# Mutating a minibinder against an archaeal DUF433 domain-containing protein

Target, a DUF433 domain-containing protein from Archaea: MGIVRDSDHSDGTPTVEGTGIRVKDIASAYEHSGYDPDEITQLYPDLTLADVHRALAYYYDHIEDFRSPSSEPTPA

Starting minibinder: MSAAEVFQEFIEIAELLESGDPARILRGYERFAELLEREPRARGMRGGRSLVRYVLAQIEDERLAERLRRAMARN

Predicted structure:
């Protein structure tokens, strides 16, 4: 499954296909709440471990879309 | 390797491990052990620790399990 933008279900924000779970929420669990990817699959049982890693990779590849456009954050 | 490149390896490894194909699963375990042995960043990232826990929970090959544990213990 991939990362999709579906304006009907997520207002165009990236989600993991088939789950509706937002990349932003996965990234927040990882970055702000300190959950590791395997713990995130426990929080969101519909996600596979590959899905979580794919969402985090998307987040870091598109980090400007989740922060101010003028920011240049360091990856990982 | 950059953090982005390590994340790409984690995705590819996770896809192999979740493939349902015994040959691909074995390749995933071996690829992961090699990554951990050679890349300190992979050992230090939460994604690497998470994937180790996932693998150790399901792997039946004790020699591969021990290899993964040793790789994680490297400084």

All structures and binding changes described here were computed predictions, not laboratory measurements.

## Ser50→Leu

Ser50→Leu was a predicted loss for binding against the starting design, the initial running best. In the binder's fourth helix, Ser50 had rested against target Asp36 and Pro37 and hydrogen-bonded to Asp38. The mutant could not be placed reliably, but leucine has no hydroxyl, and probably suited this acidic patch poorly.

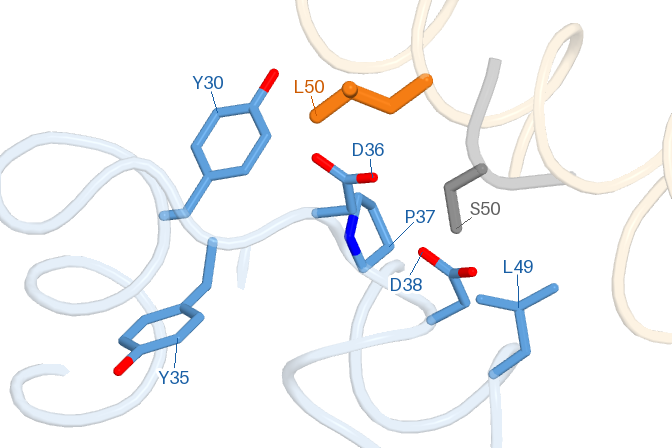
Ser50→Leu near target Asp36, Pro37 and Asp38, with the old side chain in gray, the new one in orange and target residues in blue. Throughout, dashed lines are the polar contacts of just the one model drawn; the text follows the consensus of the predictions, so the two can differ.

## Glu15→Trp/Ser50→Phe

The Glu15→Trp/Ser50→Phe mutant was expected to bind more weakly than the running best. Glu15, in the binder's first helix, had formed a salt bridge with target Arg54. Tryptophan cannot supply that charge, nor can phenylalanine replace serine's hydroxyl. Either loss could have mattered, and the new contacts remained uncertain.

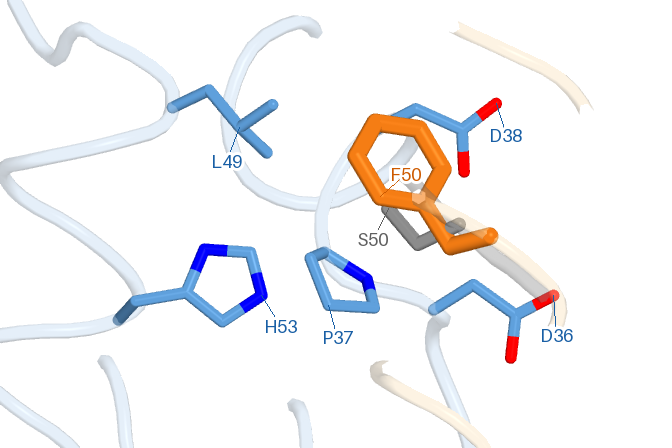
Ser50→Phe beside target Asp36, Pro37 and Asp38.

## Ala3→Phe/Glu18→Pro/Arg46→Phe

With Ala3→Phe/Glu18→Pro/Arg46→Phe in the sequence, predicted affinity was lower. Binder Ala3 had made no lasting contact, but Glu18 had hydrogen-bonded to the target backbone at Leu49 and Ala50. Binder Arg46 had bonded to the backbone of target Tyr30 and Tyr35 and paired with Asp36. No dependable complex emerged. Both polar side chains were gone, and proline may also have distorted the first helix.

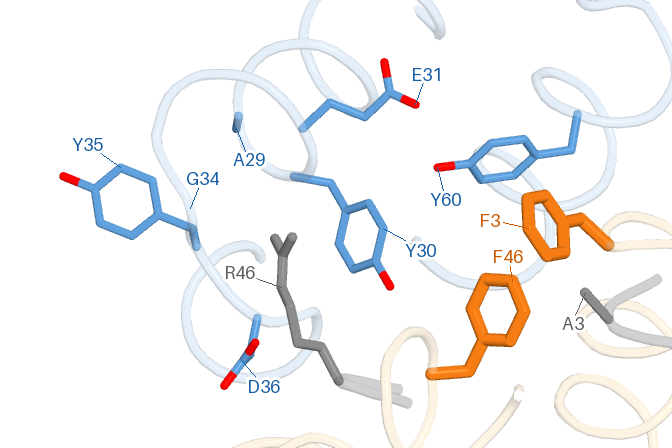
Arg46→Phe and Ala3→Phe with target Tyr30, Tyr35, Asp36 and Tyr60.

## Glu18→Leu

Glu18→Leu seemed to hurt modelled binding. Besides its hydrogen bonds, binder Glu18 had leaned against target Leu49. Leucine could in principle keep that packing, but its side chain cannot accept hydrogen bonds. Although the mutant's position was unresolved, the result suggested that packing alone was insufficient here.

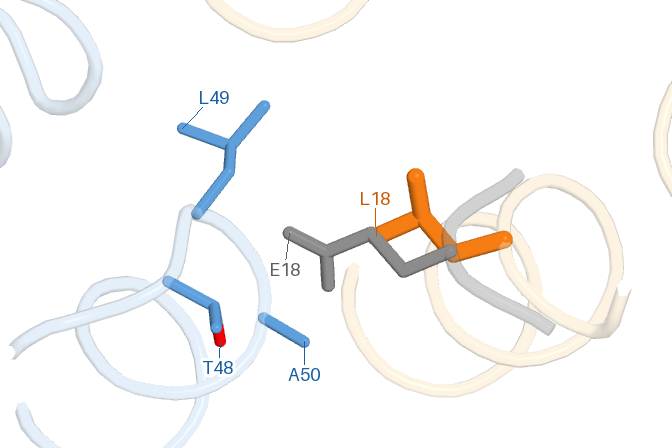
Glu18→Leu beside target Thr48, Leu49 and Ala50.

## Glu18→Trp/Arg46→Ala/Arg53→His

Glu18→Trp/Arg46→Ala/Arg53→His was computed to be a probable impairment. Binder Arg46 and Arg53 had both formed salt bridges with target Asp36, and Arg53 also with target Asp38. Alanine and a mostly neutral histidine would leave those acids without their partners. Binder Glu18 was lost too, and no trustworthy arrangement was available to help apportion the blame.

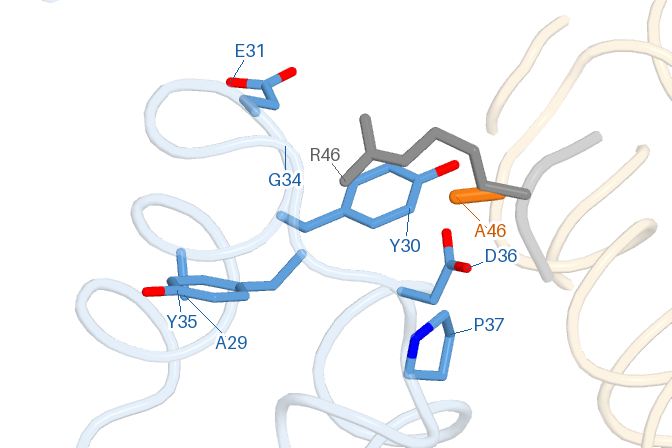
Arg46→Ala near target Tyr30, Gly34, Tyr35 and Asp36.

## Glu18→Gln

Glu18→Gln came out as a loss for predicted binding. Glutamine is about the size of glutamate and can still accept hydrogen bonds, but it is neutral. Its contacts could not be established. A reasonable inference was that the backbone NH groups of target Leu49 and Ala50 preferred a charged acceptor.

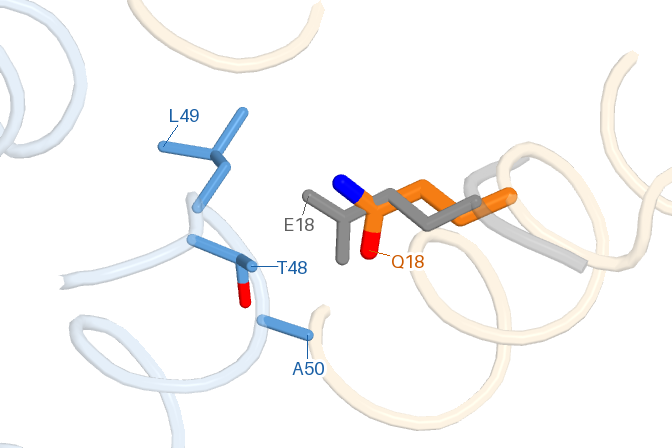
Glu18→Gln with target Thr48, Leu49 and Ala50.

## Phe7→Ile/Ser50→Arg

One would have expected Phe7→Ile/Ser50→Arg to bind more weakly than the running best, still the starting design. In the binder's first helix, Phe7 had lain across target His53, Leu56, Ala57 and Tyr60, a surface that isoleucine would probably cover less fully. Arginine offered a complementary charge near target Asp36 and Asp38, but may have been too bulky for serine's place. The modelled complex was too uncertain to check either idea.

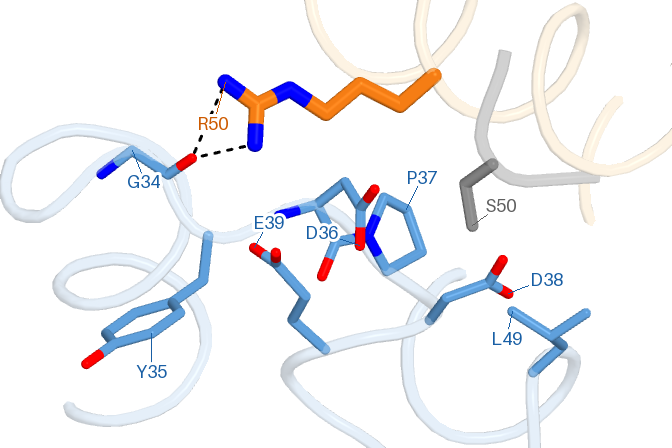
Ser50→Arg near target Asp36, Pro37, Asp38 and Glu39.

## Phe10→Ser/Ile11→Ala

Once Phe10→Ser/Ile11→Ala was in place, predicted affinity was far higher, and this mutant became the running best. Both smaller residues kept their predecessors' partners: target His53 for Ser10, and target His53 and Arg54 for Ala11. Elsewhere, binder Ala4 reached target Tyr60, binder Phe7 reached target Tyr30, and the backbone of binder Gly47 hydrogen-bonded to target His53. Removing bulk apparently let the first helix seat better, though the pair alone could not show which mutation mattered.

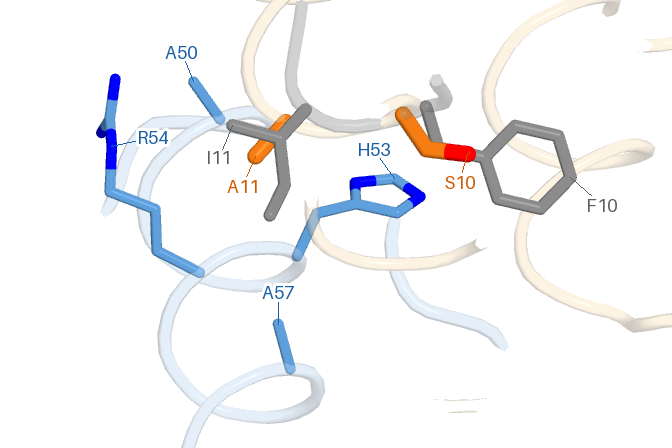
Ile11→Ala and Phe10→Ser facing target Ala50, His53, Arg54 and Ala57.

## Ala11→Leu

Ala11→Leu appeared to hurt predicted binding severely. Binder Ala11 had sat against target His53 and Arg54, and with leucine there the binder found no convincing placement. This single mutation suggested room for only a small side chain, consistent with the earlier gain when isoleucine was replaced.

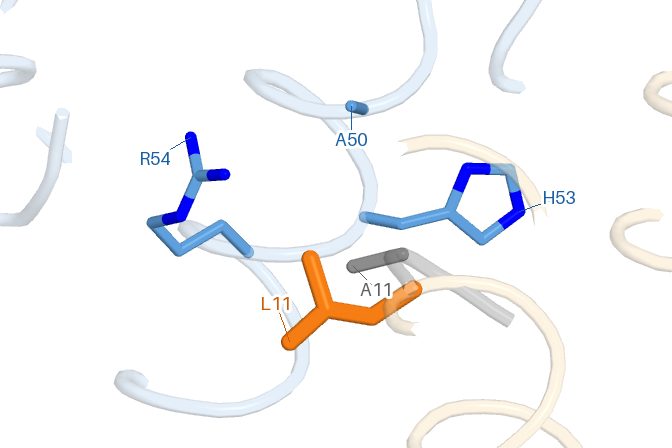
Ala11→Leu beside target Ala50, His53 and Arg54.

## Ala4→Met/Glu18→Leu

The prediction for Ala4→Met/Glu18→Leu was a probable impairment, and a large one. Binder Ala4 had nestled against target Tyr60 and Asp61, while methionine's contacts could not be determined. Glu18→Leu had already been unfavorable alone, so losing its hydrogen bonds to the target backbone may have explained much of the drop.

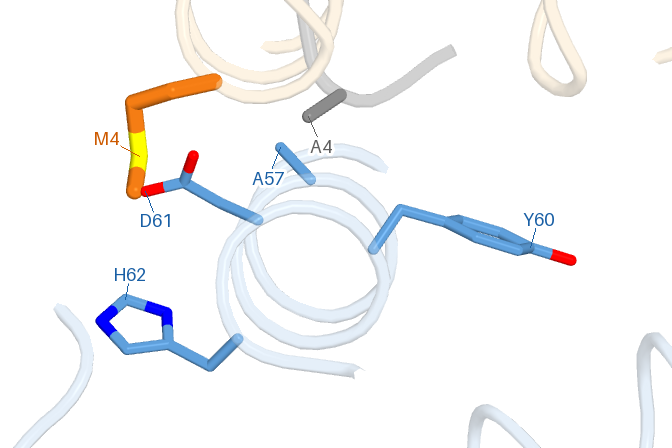
Ala4→Met, laid onto the earlier design's pose, near target Ala57, Tyr60 and Asp61.

## Gln8→Glu/Ser10→Leu/Ile59→Val

Gln8→Glu/Ser10→Leu/Ile59→Val was a predicted gain for binding, and all three mutations entered the running best. Binder Gln8 had grazed target Ala57, and Glu8 also brushed target Arg54, perhaps adding some charge attraction. Binder Leu10 kept the contact with target His53 while offering more nonpolar surface than serine. Position 59, in a binder loop, had no persistent target contact before or after.

Meanwhile, binder Ser50 shifted its packing from target Asp38 to Asp36, binder Arg46 stopped packing against Asp36, and binder Gly47 lost its hydrogen bond. These mixed changes did not single out a cause.

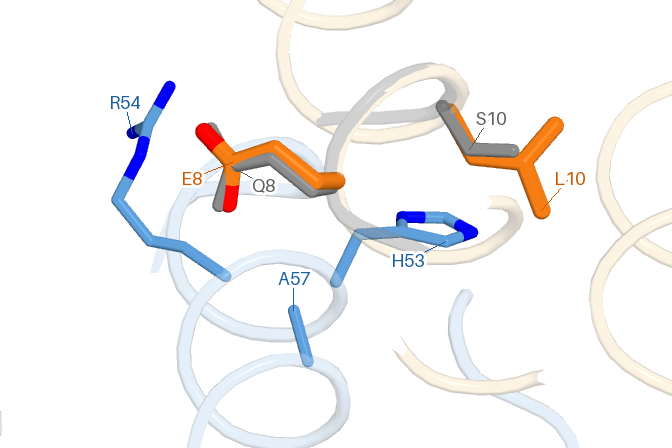
Ser10→Leu and Gln8→Glu with target His53, Arg54 and Ala57.

## Glu12→Asp/Glu15→Asn/Leu51→Lys

Compared with the running best, Glu12→Asp/Glu15→Asn/Leu51→Lys was expected to bind far more weakly. Binder Asn15 only skimmed target Ala50 and Arg54, giving up glutamate's salt bridge, although binder Glu8 and Asp12 now paired with that arginine. Binder Lys51, like leucine before it, hardly met target Leu49. Further off, binder Glu18 lost its hydrogen bond to target Ala50, and target Asp36 lost its salt bridge with binder Arg46 and its packing with Ser50. The new charge pairs apparently could not compensate.

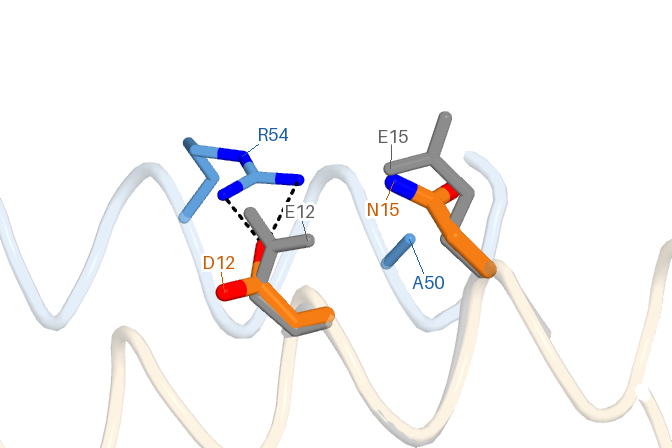
Glu15→Asn and Glu12→Asp near target Ala50 and Arg54.

## Phe7→Trp/Ala14→Asn/Glu15→Asp

With Phe7→Trp/Ala14→Asn/Glu15→Asp, computed affinity was much lower. Each new residue kept the old partners: Trp7 even added target Pro37, Asn14 stayed against target Leu49 and Ala50, and Asp15 still paired with target Arg54. However, the unmutated binder Glu18 lost its hydrogen bonds and packing at target Leu49 and Ala50. Extra bulk at binder position 7 or 14 may have displaced it, a reminder to look beyond the mutated residues.

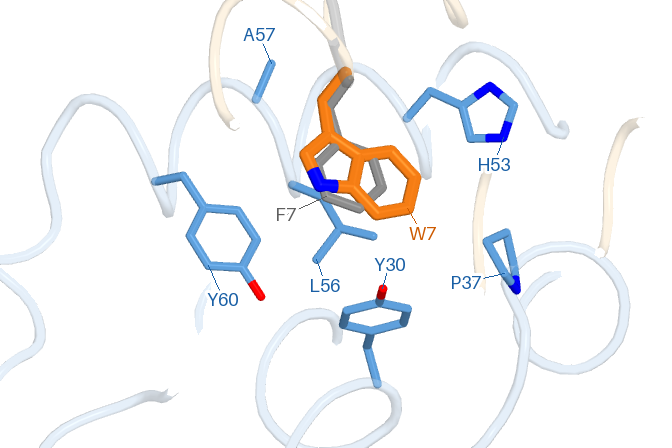
Phe7→Trp among target Tyr30, Pro37, His53, Leu56, Ala57 and Tyr60.

## Ala3→Gly/Arg46→Lys

Ala3→Gly/Arg46→Lys seemed to damage modelled binding greatly. Binder Ala3 had by now been touching target Tyr60, a contact glycine gave up. Binder Lys46 still bonded to the backbone of target Tyr30 and touched Asp36, but lost the Tyr35 hydrogen bond, the Gly34 packing and the Asp36 salt bridge. Lysine's amine probably could not span the partners that arginine's broad guanidinium group had reached, though glycine may also have loosened the first helix.

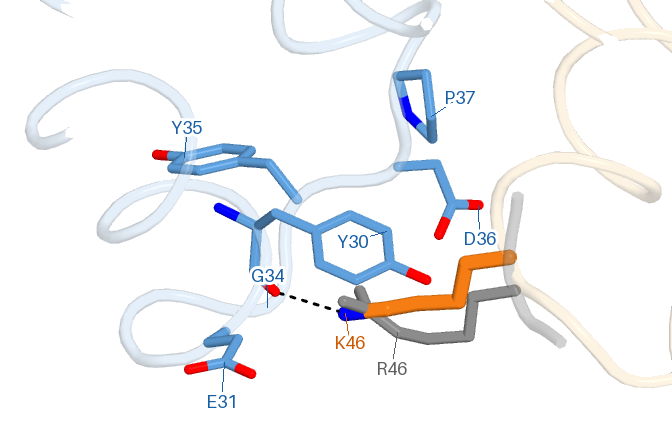
Arg46→Lys beside target Tyr30, Gly34, Tyr35 and Asp36.

## Ala4→His/Tyr54→Ile

Ala4→His/Tyr54→Ile was a probable wash in the predictions and was not carried forward. Binder His4 kept alanine's contacts with target Tyr60 and Asp61 and added Ala57. In the binder's fourth helix, Tyr54 had rested on target Leu49, whereas Ile54 met target Asp38. Either both positions were tolerant or their effects cancelled.

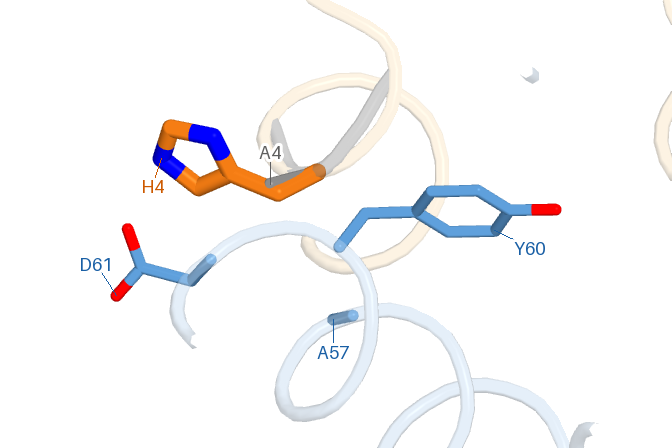
Ala4→His with target Ala57, Tyr60 and Asp61.

## Gly47→Ala

Gly47→Ala was a gain for predicted binding and joined the running best. In the binder's fourth helix, Gly47 had scarcely reached target Tyr30. Ala47 packed against that tyrosine and hydrogen-bonded to it through its own backbone. The added methyl group probably filled a small gap, and may also have steadied the helix.

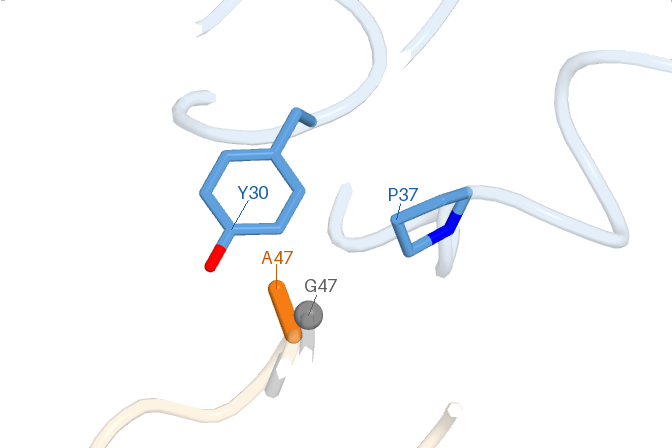
Gly47→Ala beside target Tyr30 and Pro37.

## The overall best design

The best design carried Gln8→Glu/Phe10→Leu/Ile11→Ala/Gly47→Ala/Ile59→Val relative to the start. It was predicted to bind far better, with a confidently modelled interface.

Final sequence: MSAAEVFEELAEIAELLESGDPARILRGYERFAELLEREPRARGMRAGRSLVRYVLAQVEDERLAERLRRAMARN

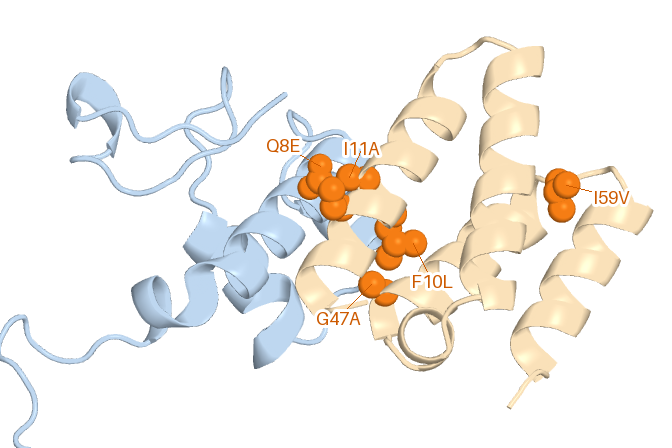
The whole final complex, with the target in pale blue, the binder in pale orange and side chains that differ from the start as orange spheres.

## What this target wants from a binder

Along the binder's first helix, the predictions favored Phe7 against target Tyr30, His53, Leu56, Ala57 and Tyr60, and a small alanine at position 11 against target His53 and Arg54. They also favored a charged Glu18 at the backbone of target Leu49 and Ala50. Binder Leu10, Ala14 and Glu15, which paired with target Arg54, belonged to the best combination, although these positions, like position 7, were only changed alongside others.

Along the fourth helix, the predictions favored arginines at binder positions 46 and 53 facing the acidic stretch around target Asp36, a small polar Ser50 between them, and Ala47 against target Tyr30.

The changes to avoid were bulk at binder positions 11 and 50, loss of the Glu18 carboxylate, and probably any replacement of Arg46, even by lysine. A close fit that preserved these polar anchors appeared to matter more than extra contacts elsewhere.